A phenylalanine sits in a helix of Clostridium thioredoxin, a small redox protein, with an arginine beside it and a strand studded with isoleucines nearby. This patch is the site for a designed nanobody.

The target sequence: MVKDIFDSNFKEEVLECDKPVVVEFFATWCPHCKALAPVLEKVSEETEGVKFVRMDIDQNLESVRRFNIESTPTLIIFENGEIVDANIGFLPRRQLVDFIQANI

The starting nanobody: QVQLVETGGGLVQPGGSLRLSCTASGFTLSGMMVTWYRQAPGKQRELVAVIVGRRDSTNYTDSVRGRFTISRDNTKNMVYLQMNSLKPEDTAVYYCNVAMIPSWGQGTQVTVSS

The two are predicted to dock like this:
């Protein structure tokens, strides 16, 4: 399951989480984000010990500024409140799985 | 005090090369998400390249892929942008930025002109 989160709960949901957290920055108008959504949902159901969340860039301007999000989709992996990896742009399923597995 | 300083810009002919440096003081760049941006006159700042994490994972905007290389030297607390096969369209002020650090340097001017 990929949970929608917001600037108001980012600290609790991401920075204070004791598991690795995959954050997708997306936009509802972005075709690559629409294509990634079912892939990311399926990967989230198949990956134990990892939390998956997403943030709409049009509703979360604090995080967009904080992480300099200039394109979507952008995936950032957090662990223990720190950024450990990121990917800018669309990833097909195999590459998405590899990206996540390299960072858990 | 936290500072970022960009150096290495200059005037170069098309096809030439430059290496930009981003130096941090007051904090360590190791493992951090460091991005090179550029801004041409009258245009918005755009992403050029990013390096992140302990594996030094990298990504590039399409217009520089294959010509620019971002790298990190943790012993010197520096991030580099190697710029090869420069084109007039690469002319801009280049800035480095670190995610979660709200500090920008003054940038370094790159001018590609015959």
């Amino acid at each position: 399951m990929v949970k929608d989160i917001f600037d108001s709960n980012f600290k609790e949901e991401v920075l204070e989480c004791d598991k690795p957290v995959v954050v997708e920055f997306f936009a509802t108008w972005c075709p690559h984000c629409k294509a990634l959504a079912p892939v990311l949902e399926k990967v989230s159901e198949e990956t134990e010990g990892v939390k998956f969340v997403r943030m709409d860039i049009d509703q979360n301007l604090e995080s967009v500024r904080r992480f300099n999000i200039e394109s979507t989709p952008t995936l950032i992996i957090f662990e223990n409140g720190e950024i450990v990896d990121a990917n800018i742009g669309f990833l097909p399923r195999r590459q998405l799985v590899d990206f996540i597995q390299a960072n858990i | 005090q936290v500072q970022l300083v960009e150096t290495g810009g200059g005037l170069v002919q098309p096809g030439g090369s430059l290496r930009l440096s981003c130096t941090a003081s007051g904090f360590t760049l190791s493992g951090m998400m460091v991005t090179w941006y550029r801004q041409a006159p009258g245009k918005q700042r755009e992403l050029v390249a990013v390096i992140v994490g302990r594996r030094d994972s990298t990504n590039y905007t399409d217009s520089v892929r294959g010509r620019f290389t971002i790298s990190r030297d943790n012993t010197k607390n520096m991030v580099y942008l190697q710029m090869n096969s420069l084109k007039p369209e690469d002319t801009a002020v280049y800035y480095c930025n670190v995610a979660m650090i709200p500090s920008w340097g003054q940038g370094t001017q790159v001018t590609v002109s015959s």

Numbering is sequential along each chain and follows no antibody scheme. Every structure and binding effect here comes from prediction, and none from measurement.

At the start, the binder's CDR3 meets the helix: Ala99 rests on target Phe67, and Met100 on target Phe67 and Ile83. In CDR2, Val52 lies against target Ala86 and Arg55 forms a salt bridge with target Asp85, while framework Tyr37 touches target Asn68. Each step mutates the baseline, the best nanobody so far.

Does Ser57Tyr with Asn59Met count as an improvement? It doesn't; predicted binding goes down. In CDR2, Ser57 has no stable partner and Asn59 only grazes target Ile88. The variant has no reliable placement on the target, so contacts cannot explain the drop.

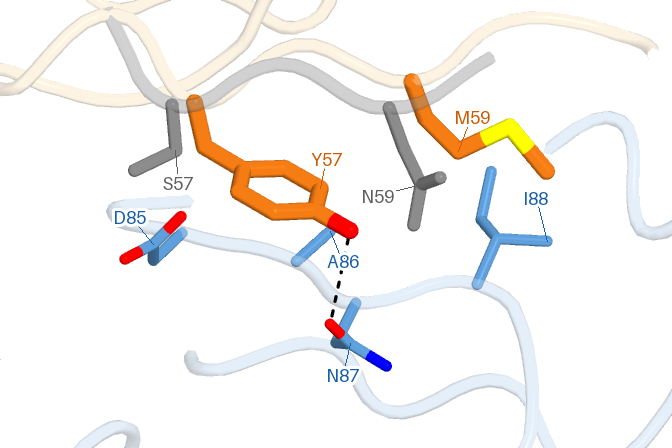
Ser57Tyr and Asn59Met near target Asp85 and Ile88, with old side chains in gray, new ones in orange and target residues in blue. Only one of the repeated predictions is pictured each time, with dashes for its possible hydrogen bonds; only those that persist from model to model count as bonds in the text.

With Asn59Tyr and Ala99Trp, is binding tightened or loosened? Seemingly neither, in the model. Tyr59 settles against target Ile88, and Trp99 extends beyond target Phe67 to Arg66 and Ile83. But the binder's Met100 loses Phe67 and Ile83, so the tryptophan may just displace its neighbor. The baseline stays.

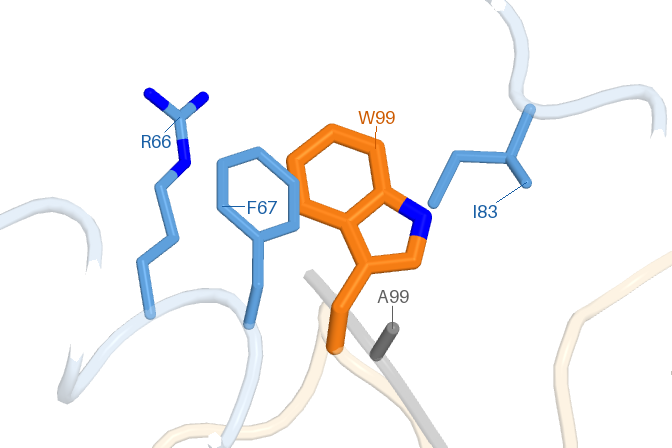
Ala99Trp with target Arg66, Phe67 and Ile83.

What do Gly31Asn and Met100Asp do to binding? They leave it about the same, by prediction. Position 31, in CDR1, skims target Ile83 either way. Asp100 gives up methionine's hydrophobic contact with target Phe67 and Ile83 for a salt bridge to target Arg66, plausibly an even trade. Neither is kept.

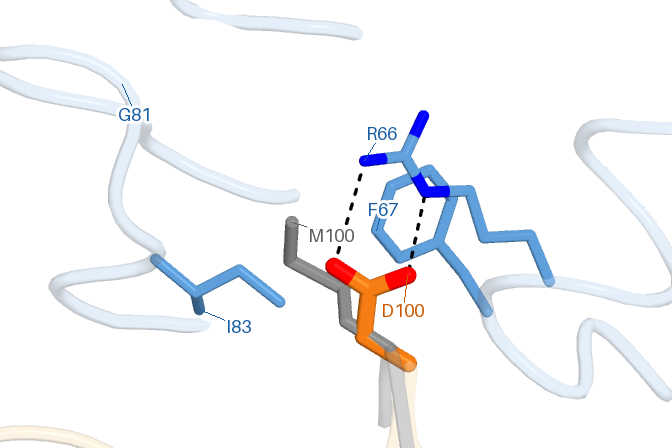
Met100Asp with target Arg66, Phe67 and Ile83.

Would Arg54Thr with Ala99Lys be preferred over the baseline? No, the baseline is predicted to bind far better. CDR2's Arg54 only brushes target Val84, while Ala99 sits on target Phe67. The variant finds no convincing pose. A lysine may be unwelcome so near target Arg66, though the two mutations cannot be separated.

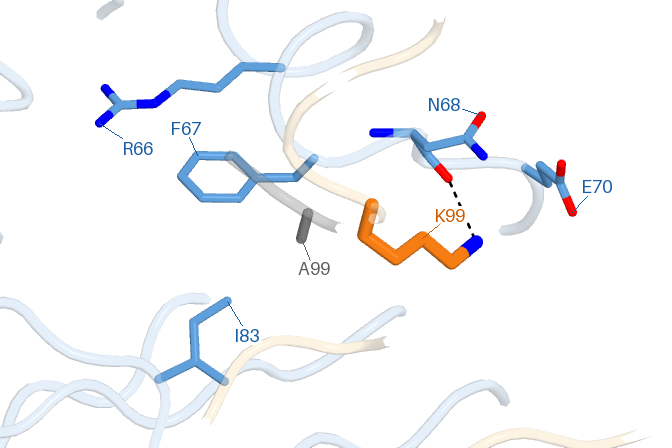
Ala99Lys with target Arg66, Phe67 and Asn68.

Do Ser57His and Asn97His qualify as a gain? They don't; computed binding is flat. His57 gives an idle position a hydrogen bond to target Asp85. In CDR3, His97 leans on target Phe67 and Asn68, where asparagine hardly reached Asn68. The contacts don't explain why this brings no benefit, and the baseline holds.

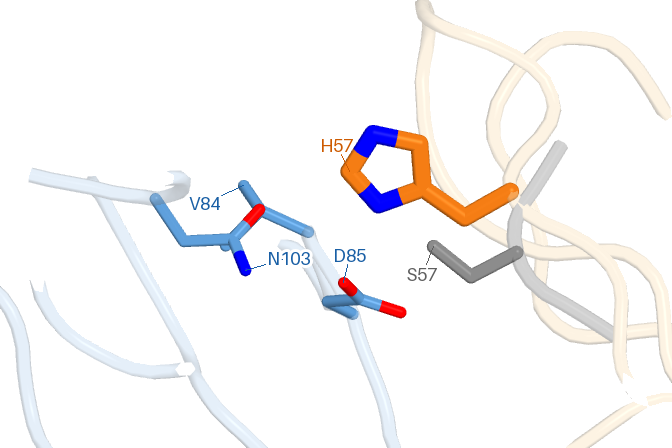
Ser57His with target Val84, Asp85 and Asn103.

Do Ser57Asn and Asn59Trp tighten or loosen the interaction? They tighten it, by the look of the model. Asn57 hydrogen-bonds to target Asp85, which serine left alone. Trp59 turns a glancing touch into real contact with target Ile88 and hydrogen-bonds to its backbone. Tryptophan suits a strand because it offers both a broad hydrophobic face and an NH donor. The pair shares the credit and becomes the baseline.

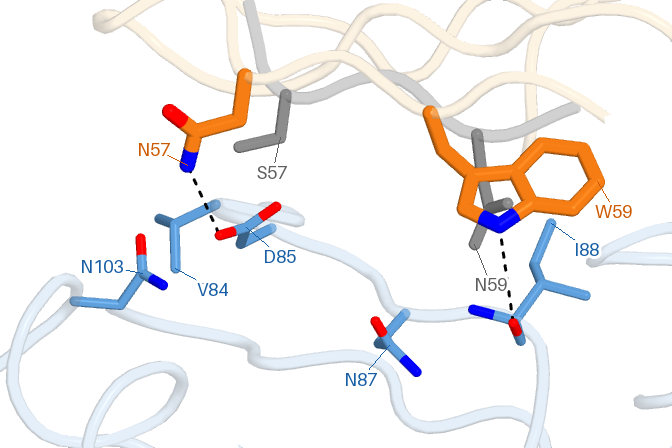
Ser57Asn and Asn59Trp with target Asp85, Asn87 and Ile88.

What follows from Arg55Tyr with Ala99Gly? Sharply reduced binding is predicted. Position 55 moves from target Ala102 to Val84 and loses a positive charge near acidic Asp85. Gly99, like the alanine in this baseline, touches the helix only lightly. The binder's Tyr37 also lets go of target Asn68, and its Met33 of target Ile83, suggesting a wider disturbance.

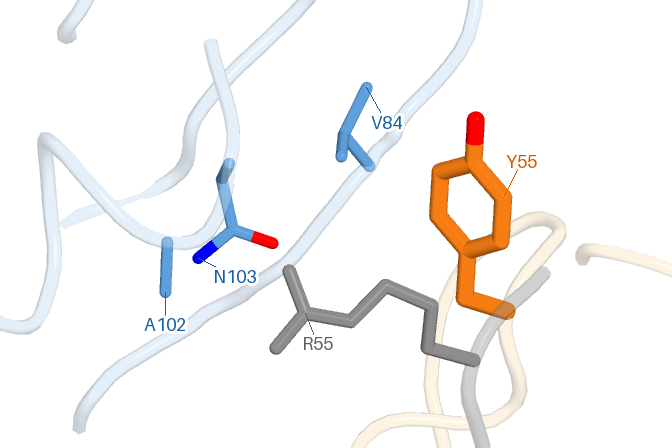
Arg55Tyr with target Val84, Ala102 and Asn103.

Is Met32Lys with Met100Glu preferable to the baseline? Yes, it is expected to bind better. Glu100 retains methionine's backbone hydrogen bond with target Arg66 and its contact with target Phe67 and Ile83, and adds a salt bridge to Arg66. Glutamate seems long enough to serve both the hydrophobic patch and the charge. Position 32 in CDR1 has no lasting contact before or after, though an indirect effect is possible. The binder's Arg54 also engages target Glu79 and Val84. Both mutations carry forward.

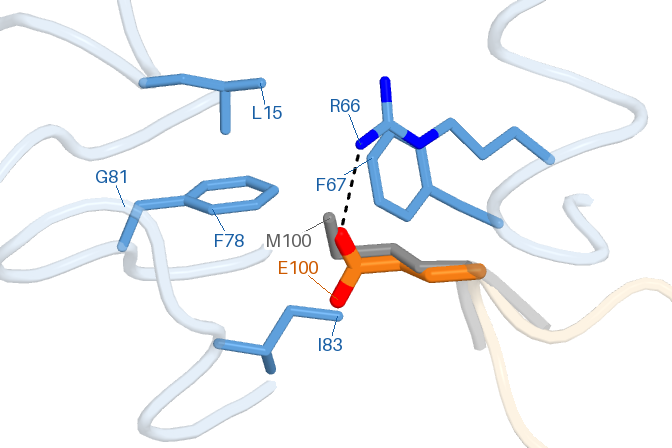
Met100Glu with target Arg66, Phe67 and Ile83.

Do Trp59Asn and Glu100Asp make the cut? They don't; predicted binding falls steeply. Asn59 leaves target Ile88 and only skims Ala86 and Asn87. Asp100 keeps the salt bridge to target Arg66 but, one carbon shorter, misses Phe67 and Ile83. Both shed hydrophobic contact, a likely cause.

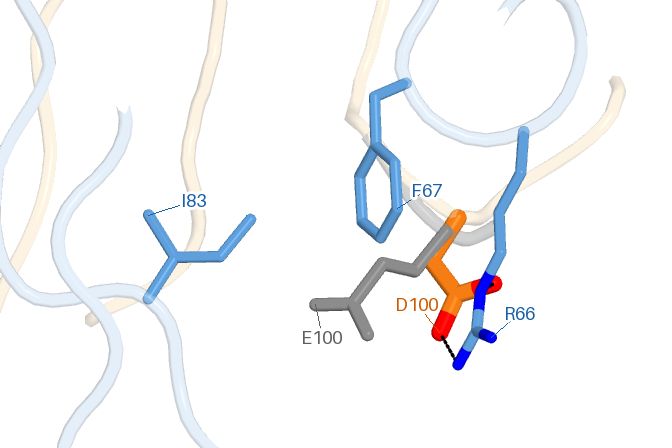
Glu100Asp with target Arg66, Phe67 and Ile83.

With Arg55His and Trp59Gly, is the grip tighter or looser? Much looser, the model suggests. His55, shorter and mostly uncharged, loses arginine's salt bridge to target Asp85 and its contact with Ala102. Gly59 has no side chain to cover target Ile88. Neither new residue finds a steady partner.

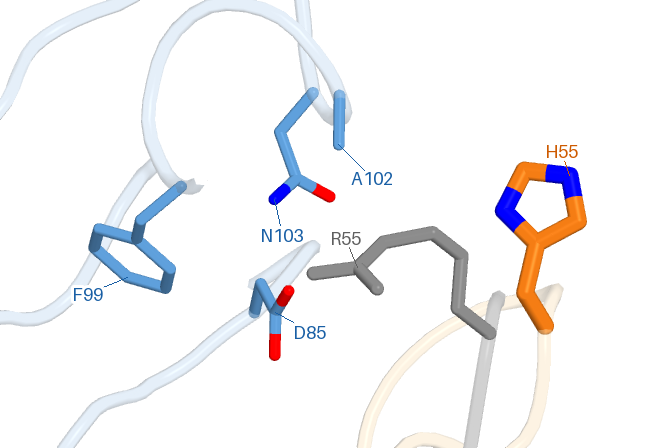
Arg55His with target Asp85, Ala102 and Asn103.

How do Val52Leu and Val98Asp affect binding? It is greatly reduced in the prediction, with no trustworthy pose. Val52 fits against target Asp85 and Ala86, where leucine might be crowded. CDR3's Val98 scarcely meets target Asn68, so a charge there might instead upset the nanobody's own structure.

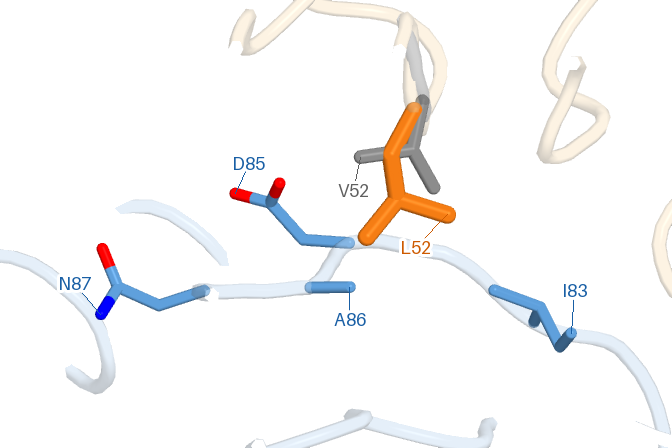
Val52Leu laid onto the earlier design's pose, with target Ile83, Asp85 and Ala86.

Would Val50Pro with Glu100Thr be chosen over the baseline? No, the baseline is far ahead in computed binding, and the variant's placement is uncertain. CDR2's Val50 lies against target Ile88, and proline could distort the binder strand that carries it. Threonine lacks the charge that Glu100 offers target Arg66.

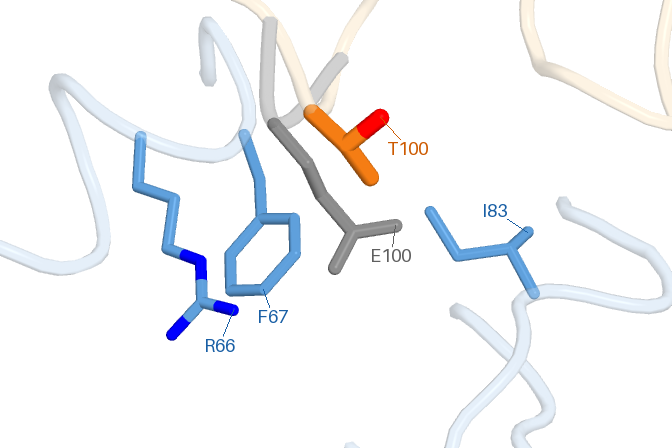
Glu100Thr with target Arg66, Phe67 and Ile83.

Do Arg54Leu and Arg55Pro earn a place? They don't; modelled binding drops heavily. The arginines form salt bridges with target Glu79 and Asp85 respectively, and neither replacement holds any contact. Proline may also reshape CDR2, so charge need not be the whole story.

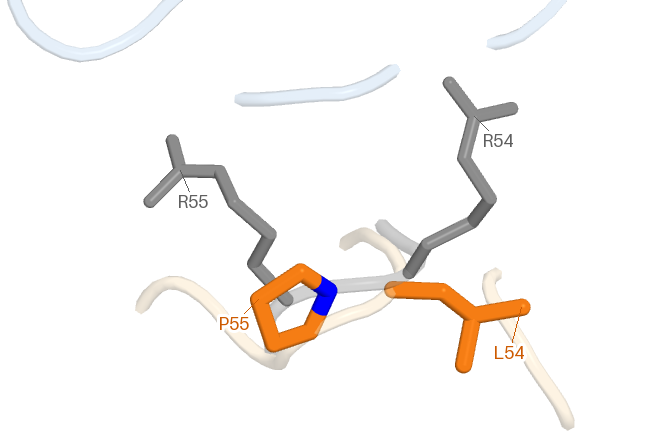
Arg54Leu and Arg55Pro, with the old binder laid onto the new pose.

Is binding tightened or loosened by Val50Ile and Gly53Ala? Greatly loosened, going by the prediction. Ile50 meets target Ile88 just as valine does, while position 53 shifts its faint contact from target Val84 and Asp85 to Ile83. The binder's Val52 and Asn57 lose target Ala86, and its Arg55 loses the Asp85 salt bridge. CDR2 may have little room for either added carbon.

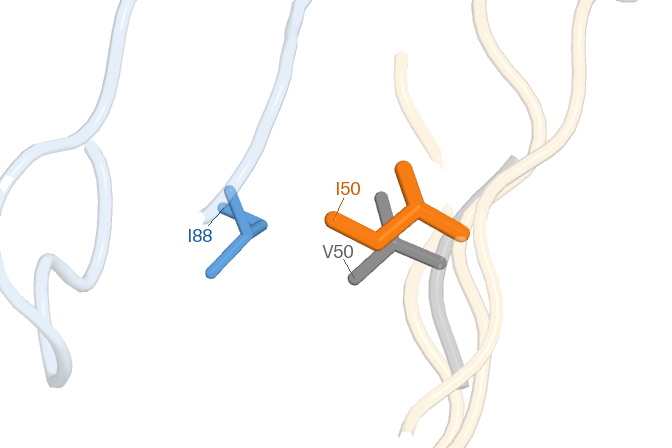
Val50Ile with target Ile88.

What is the consequence of Asn57Ala alone? Reduced binding, as computed. Asparagine hydrogen-bonds to target Asp85 and the backbone of Ala86; alanine can do neither and ends up against target Ile88. This single mutation shows that Asn57 matters in the model, probably by holding CDR2 in register along the strand.

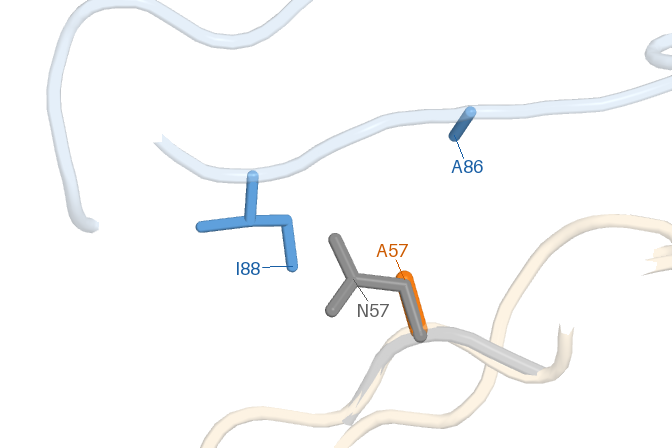
Asn57Ala with target Ala86 and Ile88, the old binder laid onto the new pose.

Is Arg54Tyr with Trp59Thr favored over the baseline? No, the baseline is predicted to bind better. Tyr54 gives up target Glu79 and Val84 and just grazes Glu82. Thr59 merely brushes the stretch from target Ala86 to Ile88, where tryptophan makes firm contact. This step alone cannot assign the loss.

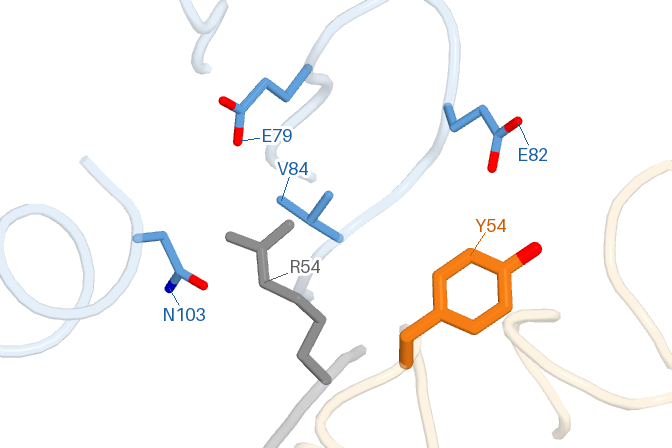
Arg54Tyr with target Glu79, Glu82 and Val84.

Do Val50Asp and Asn57Met improve matters? They don't; expected binding goes down a long way. Asp50 abandons target Ile88 for a hydrogen bond to Asn68. Met57 trades asparagine's hydrogen bonds for contact with target Asn87 and Ile88. The binder appears to slide, perhaps because a charge now faces a hydrophobic spot and a polar anchor is gone.

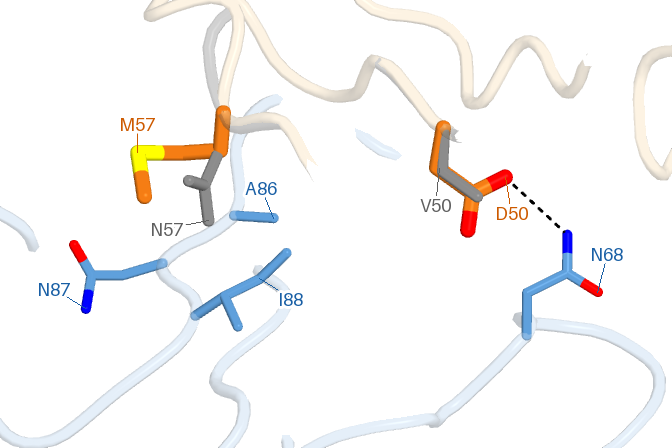
Val50Asp and Asn57Met with target Asn68, Ala86 and Ile88, the old binder laid onto the new pose.

With Arg54Tyr alone, is binding tightened or loosened? Tightened, by the look of the prediction. Tyr54 again loses the salt bridge to target Glu79 and hardly reaches Glu82, so its own contacts don't explain the gain. The interface resettles: the binder's Tyr37 hydrogen-bonds to the backbone of target Asn68, Leu47 replaces Val50 against target Ile88, and Val52 moves from target Ala86 to Ile83. The mutation is kept. It also pins the earlier pair's loss on Trp59Thr, the only difference between the two variants.

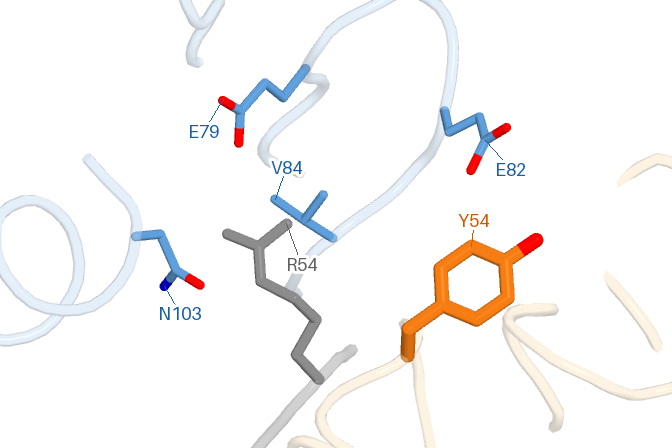
Arg54Tyr with target Glu79, Glu82 and Val84.

This design is the best overall, carrying Met32Lys, Arg54Tyr, Ser57Asn, Asn59Trp and Met100Glu. It has a confidently modelled interface and is predicted to bind far better than the start.

The final nanobody: QVQLVETGGGLVQPGGSLRLSCTASGFTLSGKMVTWYRQAPGKQRELVAVIVGYRDNTWYTDSVRGRFTISRDNTKNMVYLQMNSLKPEDTAVYYCNVAEIPSWGQGTQVTVSS

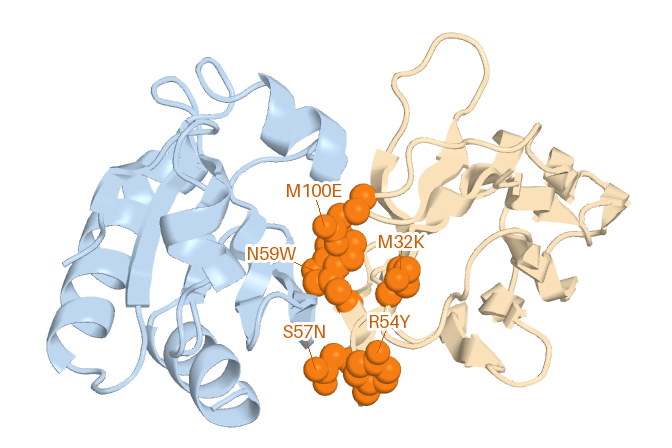
The final complex, with the target in pale blue, the binder in pale orange and side chains that differ from the start as orange spheres.

So what does this thioredoxin want? Along its strand, the predictions favor tryptophan at binder position 59, covering target Ile88 and bonding to its backbone, and a compact hydrogen-bonding asparagine at 57, beside target Val84, Asp85 and Asn103. Single-residue comparisons support both, as they do tyrosine over arginine at 54. At the helix, the predictions favor glutamate at 100, which pairs with target Arg66 and still reaches Phe67. In the final model, the binder's Arg55 hydrogen-bonds to target Ala102 and Asn103, while framework Tyr37 and Arg45 hold target Asn68 and Glu70.

The predictions disfavor small residues at 59 and nonpolar ones at 57. Mutations tested only in pairs give weaker warnings: avoid replacing Arg55, shortening Glu100, putting lysine or glycine at 99, or disturbing the compact Val50, Val52 and Gly53.